The target is a bacterial WxL domain-containing protein.

Target sequence: MDVHAVIPYAATFRCLALSLALALLAEPAAAQSCSAPVPSGSCPVNTSATLTVPDVMQLTLTSTSTALTAPAAAGYDAGFVANTGPTATVKSNRAWRLQISAAAATWTATNTQPGVNARPNKPAADLEWGTAVGGPFTALSVTPATAKSGSATAGTPTSIFFQTMYSWGLDTPGAYSLPVVFTLLAP

Starting minibinder sequence: MKGLEDLDPESWEIIRSIFDKQFELLGPDAEKQNVLSQFSVPHKGNTYSASITYYAEEETLEVDIKKV

Predicted complex (target, then binder):
């Protein structure tokens, strides 16, 4: 199922834009004409070709979901398990920054075994991210962090690497998910 | 292609809420520029891939949602 829609974004105070559509003194564009005396045969009339080029940006992810590597005893003993995340590719006709954040402060946890409760408040910070294999890693947070920025580009990839934290005493069996948000905007 | 009325309202509320919270956390300059967010969210056994673009000049969202 694919949904496409364009909707007004009536966030709280942006509706205060009382448009000045009452610029009642705006004059119509003047028509151009010319005339030439006889015997002159030419009277050029010109128009200008005009274009306003808007900001144009595109963000492409290699995957819309990342299956994190399940821990084994070694992962719990080490306290983490690493895996490769998506590659985000930016195309932009202007300066840009790519940000990464968690959609929630804690993971969604679902019980998968009778009598076993998944950890109810695993923090988003237990998902760490970086742009290089082996780090450095940064704890994911609802507050956006910049993964990369740049000038105009025909395609700049950013590879994301994850490190998920695990604790024997806390991270019980269950299904865990945390939405990761990629945001592309101007500096 | 389908419009938002074809999406379960609870699923839309979750997706919209993720974008709204992210947009708020970007700070006051976010409303003055175009902002593109992409994310996937599981809900009731489905996974939705969302791409939402805020267009500052029009004050609109362009919303693309796919069930994956």
């Amino acid at each position: 199922m694919d949904v496409h829609a364009v909707i007004p974004y009536a966030a709280t105070f942006r509706c205060l834009a009382l448009s000045l559509a009452l610029a009642l003194l705006a004059e119509p564009a003047a028509a151009q004409s010319c005339s030439a005396p006889v015997p002159s045969g030419s009277c050029p009339v010109n128009t200008s070709a005009t274009l306003t080029v808007p900001d144009v940006m595109q963000l492409t992810l290699t995957s819309t979901s990342t299956a994190l590597t399940a821990p084994a005893a070694a992962g719990y003993d080490a306290g983490f398990v690493a895996n490769t995340g998506p590659t985000a590719t930016v195309k932009s006709n202007r300066a840009w920054r790519l940000q990464i954040s968690a959609a929630a402060a804690t993971w969604t946890a679902t019980n998968t075994q009778p009598g076993v409760n998944a950890r109810p408040n695993k923090p988003a910070a237990d998902l760490e991210w970086g742009t290089a294999v082996g780090g450095p890693f940064t704890a994911l947070s609802v507050t956006p962090a910049t993964a990369k920025s740049g000038s105009a580009t025909a395609g700049t990839p950013t590879s994301i690497f994850f490190q998920t934290m695990y604790s024997w005493g806390l991270d019980t069996p269950g299904a865990y998910s945390l939405p990761v948000v990629f945001t592309l905007l101007a500096p | 292609m389908k419009g938002l009325e074809d999406l379960d309202p609870e699923s839309w509320e979750i997706i919209r809420s993720i974008f709204d919270k992210q947009f708020e956390l970007l700070g006051p300059d976010a409303e003055k520029q175009n902002v593109l967010s992409q994310f996937s969210v599981p809900h009731k056994g489905n996974t939705y891939s969302a791409s939402i673009t805020y267009y500052a000049e029009e004050e609109t969202l362009e919303v693309d949602i796919k069930k994956v």

All structures and binding outcomes here are computed predictions, not measurements.

## Variant 1: K2S+L4I+Y54F

K2S+L4I+Y54F is worth a look, because it leaves predicted binding about where it was. Binder position 2, in the N-terminal loop, hydrogen bonds to target H4 through the backbone, which serine does as well as lysine. Nearby, isoleucine at position 4 keeps leucine's contacts with target A5 and I7 but loses V3. In the binder's second strand, F54 rests against target Y9 as tyrosine did, suggesting that the hydroxyl is dispensable. The starting design remains the parent sequence, the best so far and the basis for the next variant.

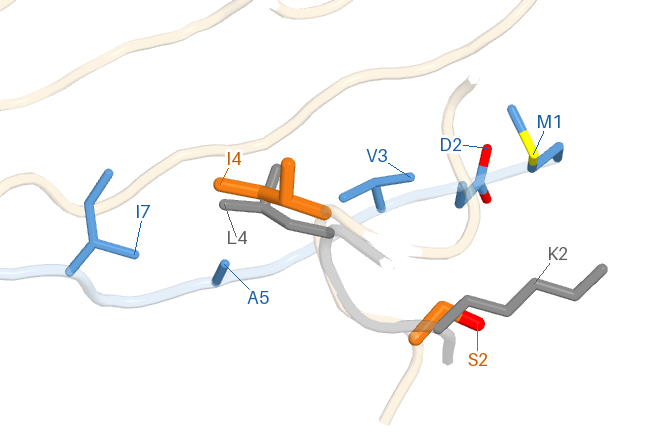
Binder substitutions L4I and K2S, with old side chains in gray, new ones in orange, and target M1, D2, V3, A5 and I7 in blue. The close-ups each come from a single predicted structure, whose polar contacts are dashed; the description keeps to bonds found in a majority of the models.

## Variant 2: S37M+Q38I

S37M+Q38I makes predicted binding stronger. Both positions lie in the binder's first strand. Serine 37 hydrogen bonds to target T183, whereas methionine lies across both V181 and T183. At position 38, isoleucine gives up glutamine's hydrogen bond to the backbone of target L59, but packs against L61 as well as L59 and preserves the backbone pairing with F182. Elsewhere, binder Q22 gains a hydrogen bond to the backbone of target V142.

This largely nonpolar patch seems to reward hydrophobic coverage more than the side-chain hydrogen bonds it replaces, although neither substitution can be credited separately. Both enter the parent sequence.

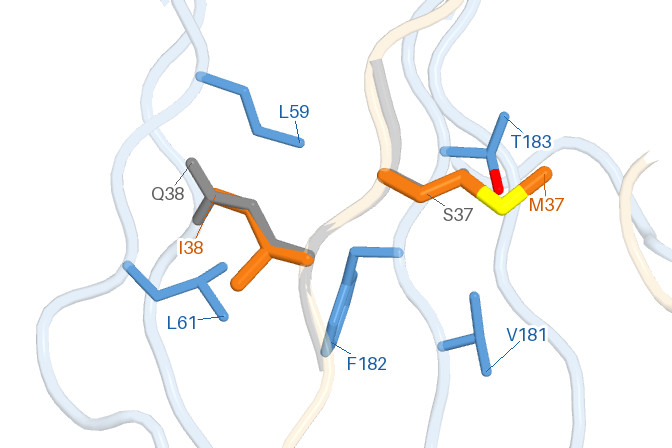
Binder substitutions Q38I and S37M beside target L59, L61, V181, F182 and T183.

## Variant 3: L4I+I38P+T60M

With the parent sequence as the baseline, L4I+I38P+T60M sharply lowers predicted affinity. In the parent, binder L4 contacts target V3, A5 and I7, binder T60 in the third strand contacts target V6 and I7, and binder I38 pairs with target F182. The variant cannot be placed reliably on the target, so its contacts are unknown.

Proline is the likeliest cause, since it lacks an amide hydrogen and fits poorly in a paired strand. L4I is tolerated in variant 1, but T60M may contribute. The parent is kept.

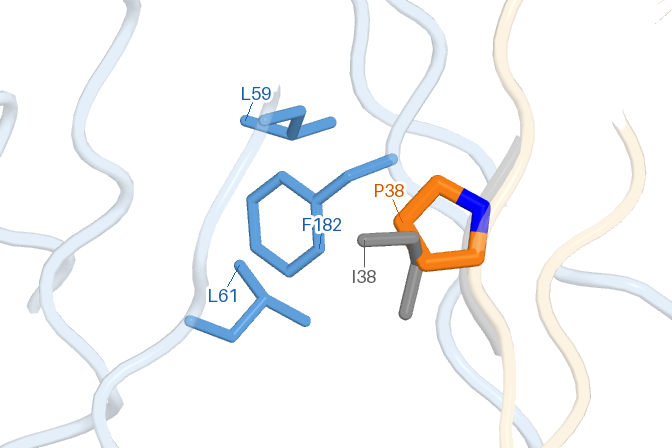
Binder substitution I38P with target L59, L61 and F182.

## Variant 4: M1Q

M1Q is instructive because it makes little difference to modeled binding. At the binder's N-terminus, glutamine lies against target H4 just as methionine does. The two side chains are similar in length, and this contact apparently does not require a hydrophobic one. The parent sequence retains methionine.

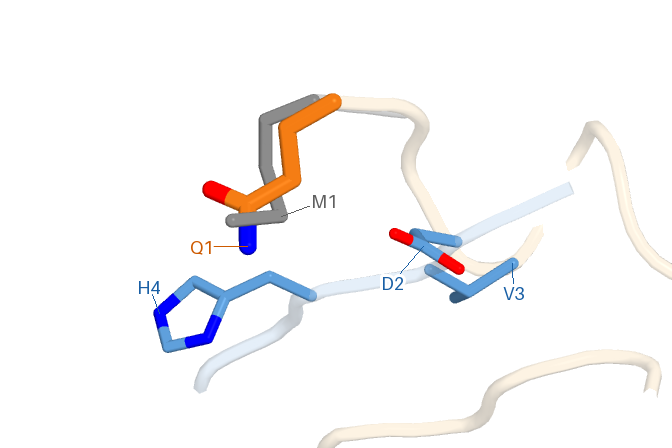
Binder substitution M1Q near target D2, V3 and H4.

## Variant 5: D29E

D29E makes computed binding stronger. Position 29 sits in the binder's second helix, where neither aspartate nor glutamate touches the target consistently, so the contacts do not explain the gain. Glutamate carries the same charge and generally suits helices better, which might steady the binder's own fold. D29E is carried forward.

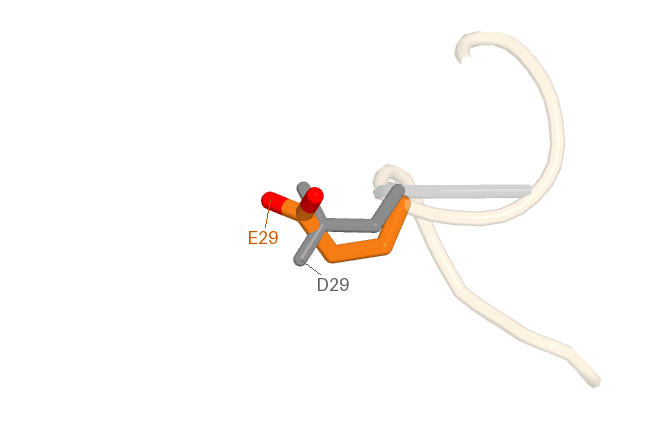
Binder substitution D29E, with no target residue close enough to be drawn.

## Variant 6: L36N+M37K+I38Q

Relative to the parent sequence, L36N+M37K+I38Q greatly lowers predicted affinity. These first-strand residues form a hydrophobic run in the parent: L36 meets target M57, Q58 and L184, M37 covers target V181 and T183, and I38 meets target L59 and L61. With all three polar or charged, no dependable bound structure emerges.

Burying amides and a charge against nonpolar side chains is probably too costly. The starting design accommodates Q38, so that reversion is unlikely to explain the whole loss. None of the substitutions is kept.

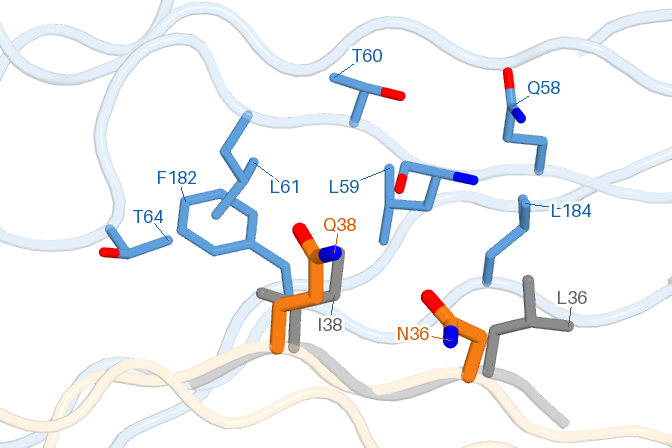
Binder substitutions L36N and I38Q, laid onto the parent's pose, with target Q58, L59, T60, L61, T64, F182 and L184.

## Variant 7: M1Q+S11A+A56G

M1Q+S11A+A56G deserves attention because it improves predicted binding. Binder Q1 only grazes target D2, whereas methionine rested on H4. Position 11 in the binder's first helix and position 56 in a loop make no lasting target contact before or after. Elsewhere, binder V41 gains packing against target P179, while binder T60 and D64 lose theirs against target V6 and H4, respectively.

These shifts offer no clear explanation. Alanine may favor the helix and glycine may ease a turn, but neither is tested alone, and M1Q by itself has little effect in variant 4. All three join the parent sequence.

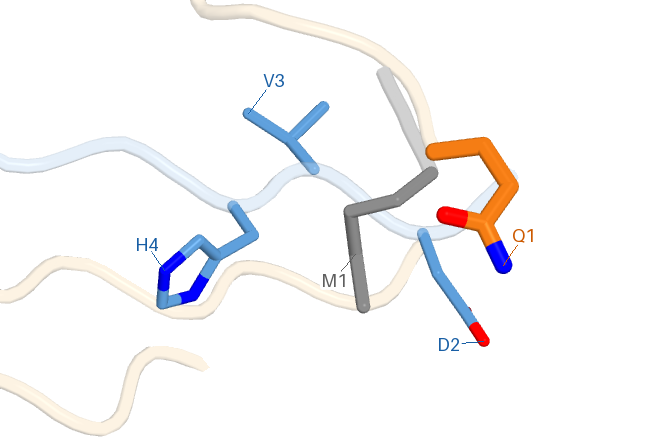
Binder substitution M1Q alongside target D2, V3 and H4.

## Variant 8: F39W

F39W makes predicted binding essentially no different. In the binder's first strand, either aromatic side chain leans on target V181. The larger indole fits but reaches no new partner, which may be why its extra surface brings no benefit. F39 stays in the parent sequence.

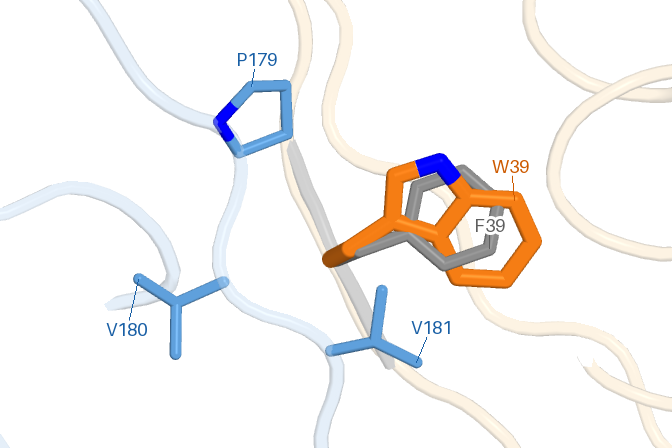
Binder substitution F39W beside target P179, V180 and V181.

## Variant 9: L26F+V35F+S49T

Against the parent sequence, L26F+V35F+S49T lowers expected affinity by a wide margin. In the binder's first helix, F26 keeps leucine's contacts with target T183 and L185. In the first strand, F35 packs against target L185, where valine only brushed T183, L184 and L185. In the second strand, T49 preserves serine's hydrogen bond and packing with target T64.

The clearer losses lie elsewhere. Binder Q22 no longer bonds to the backbone of target V142, and binder Q33 loses its packing against target L185 and its bond to the A186 backbone. Two new rings around L185 may displace neighboring groups, though no single substitution can be blamed. The parent is unchanged.

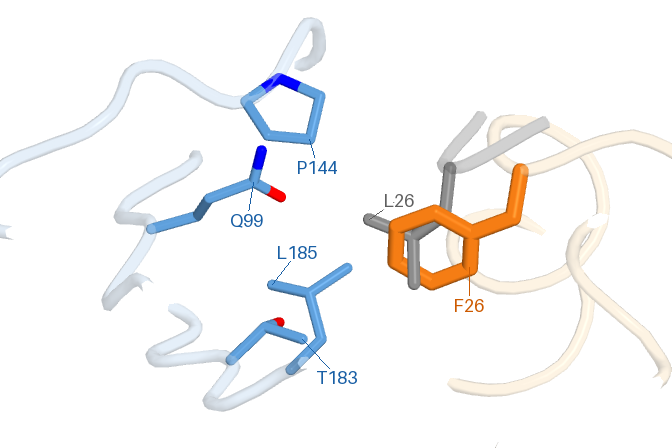
Binder substitution L26F with target Q99, P144, T183 and L185.

## Variant 10: I18Y+E31L+V35L

I18Y+E31L+V35L is worth examining, because it severely impairs modeled binding. In the binder's first helix, Y18 keeps the contact with target A103 and adds P179. In the second helix, E31 touches target A11 and forms a salt bridge with R14, and leucine exchanges both for packing against target F13. Binder L35 presses more closely on target L185 than valine does.

Meanwhile, binder L26 loses target T183, and binder L36 loses target M57 and L184, so the new hydrophobic contacts appear to come at the expense of established ones. Enlarging position 35 is a suspect shared with variant 9, but neither variant isolates it. All three substitutions are discarded.

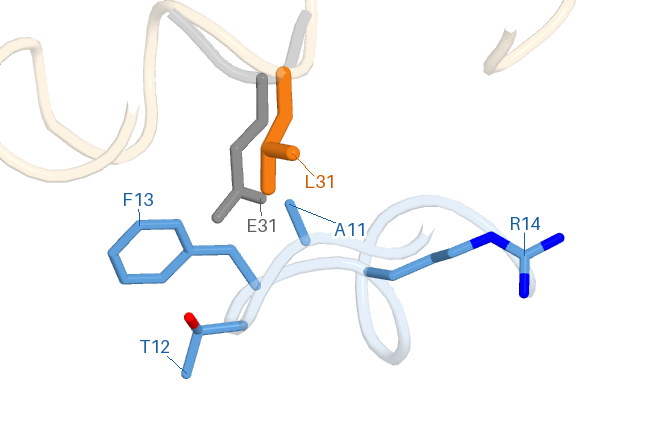
Binder substitution E31L near target A11, T12, F13 and R14.

## Variant 11: D20E+L26E+E59V

D20E+L26E+E59V makes predicted binding much weaker. In the parent sequence, D20 in the first helix hydrogen bonds to target Y9, and L26 covers target T183 and L185. Binder E59, in the third strand, pairs with the backbone of target Y9 and forms a salt bridge with R14.

The variant has no trustworthy bound arrangement, so any explanation rests on the old contacts. E20 may be too long for its hydrogen bond, E26 would put a charge against a leucine, and V59 cannot form a salt bridge. These effects cannot be separated, and the parent stands.

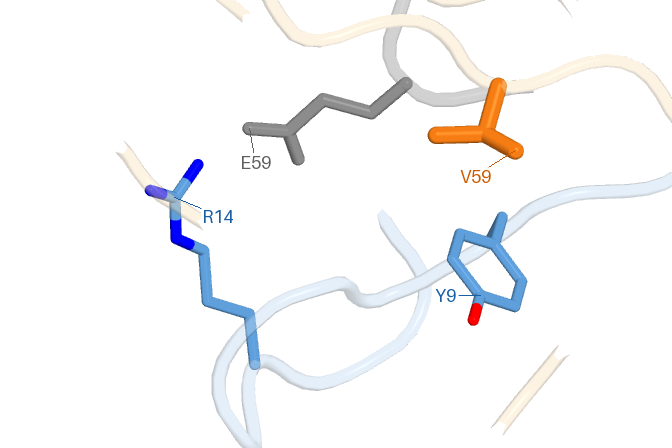
Binder substitution E59V, laid onto the parent's pose, with target Y9 and R14.

## Variant 12: G3S+L4I

With the parent sequence as the reference, G3S+L4I keeps predicted affinity near baseline. Binder position 3 only skims target V3 and H4, whether it is glycine or serine. As in variant 1, binder I4 retains target A5 and I7 while losing V3, which suggests that this last contact matters little. Neither substitution is adopted.

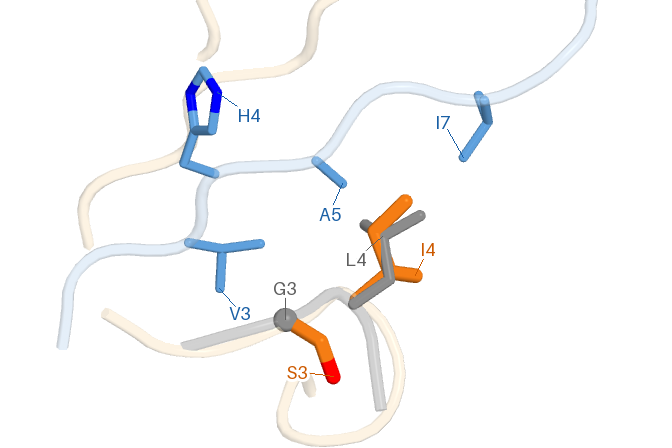
Binder substitutions L4I and G3S with target V3, H4, A5 and I7.

## Variant 13: G3S+D8E

G3S+D8E merits a look, because it hardly moves computed binding. Binder S3 again makes only glancing contact with target V3 and H4. Loop position 8 has no persistent target partner with either acidic residue. Modest changes at these peripheral sites seem to be tolerated without benefit, and the parent sequence is retained.

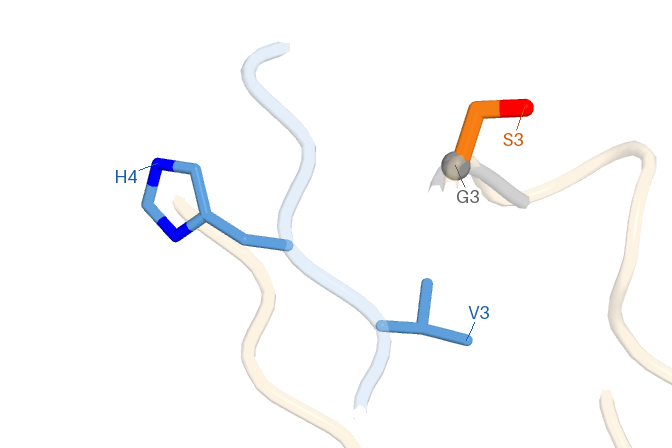
Binder substitution G3S beside target V3 and H4.

## Variant 14: M37I

M37I makes predicted binding weaker. Methionine in the binder's first strand spans target V181 and T183, but isoleucine reaches only T183. The bond from binder Q22 to the backbone of target V142 also disappears. Since isoleucine is hydrophobic and well suited to strands, methionine's advantage probably lies in its length and flexibility. The short serine of the starting design likewise misses V181. M37 is kept.

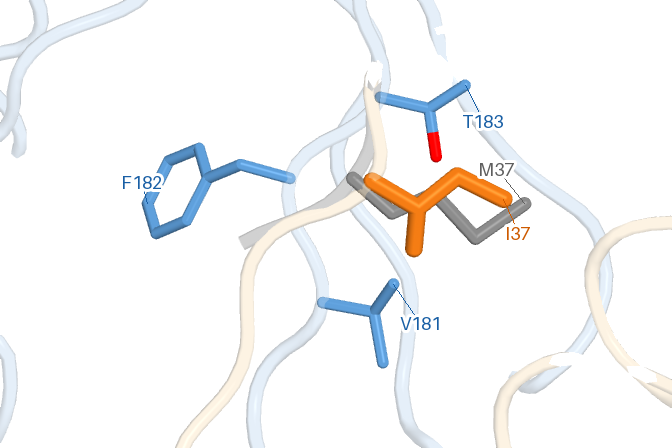
Binder substitution M37I with target V181, F182 and T183.

## Variant 15: E31K

Compared with the parent sequence, E31K leaves expected affinity about level. Lysine in the binder's second helix loses glutamate's contact with target A11 and its salt bridge with R14, and only brushes Y9. Binder D20 also lets go of target Y9, while binder R16 switches from packing against that residue to bonding with its backbone.

Tolerance of a charge reversal suggests that this salt bridge is dispensable, and that its loss alone does not explain variant 10. The parent keeps E31.

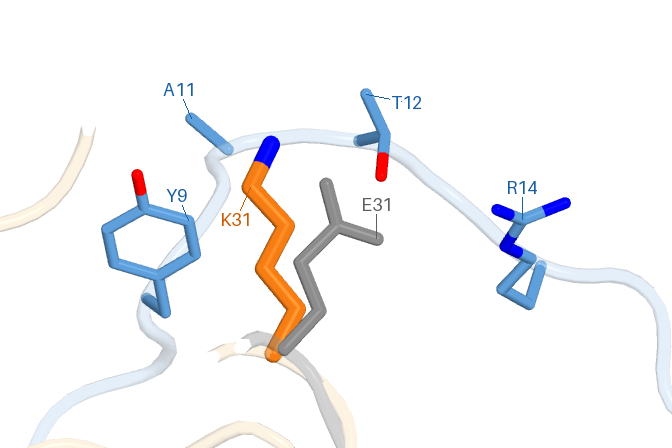
Binder substitution E31K near target Y9, A11, T12 and R14.

## What the predictions favor

The best design carries M1Q+S11A+D29E+S37M+Q38I+A56G. It is predicted to bind far better than the starting design, and its interface is modeled with confidence.

Final sequence: QKGLEDLDPEAWEIIRSIFDKQFELLGPEAEKQNVLMIFSVPHKGNTYSASITYYGEEETLEVDIKKV

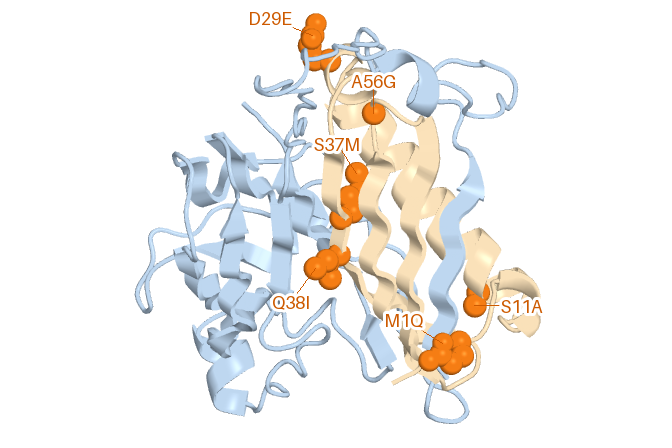
The final complex, with the target in pale blue, the binder in pale orange, and side chains that differ from the start as orange spheres.

The predictions favor a binder that pairs backbones with the target along two strands. Binder residues 59, 61, 63, 65 and 67 pair with the target's N-terminal segment, while 36 and 38 pair with target L184 and F182. Positions 36 to 38 do best as a hydrophobic run of leucine, methionine and isoleucine. The clearest single preference at the interface is at 37, for a long, flexible side chain that reaches target V181.

The binder's first helix supports this arrangement, with aromatic F19 and F23 against target Y9, polar Q22 bonding to target S101 and the A102 and V142 backbones, and aliphatic L26 against target T183 and L185. Gains can also come from outside the interface, as with E29, whereas conservative changes in the N-terminal loop or at aromatic positions 39 and 54 offer little.

The large predicted losses all come from combined substitutions, so their lessons are tentative. They argue against proline in the paired first strand, polar or charged residues across positions 36 to 38, a charge at 26, and added bulk at 26 or 35 beside target L185.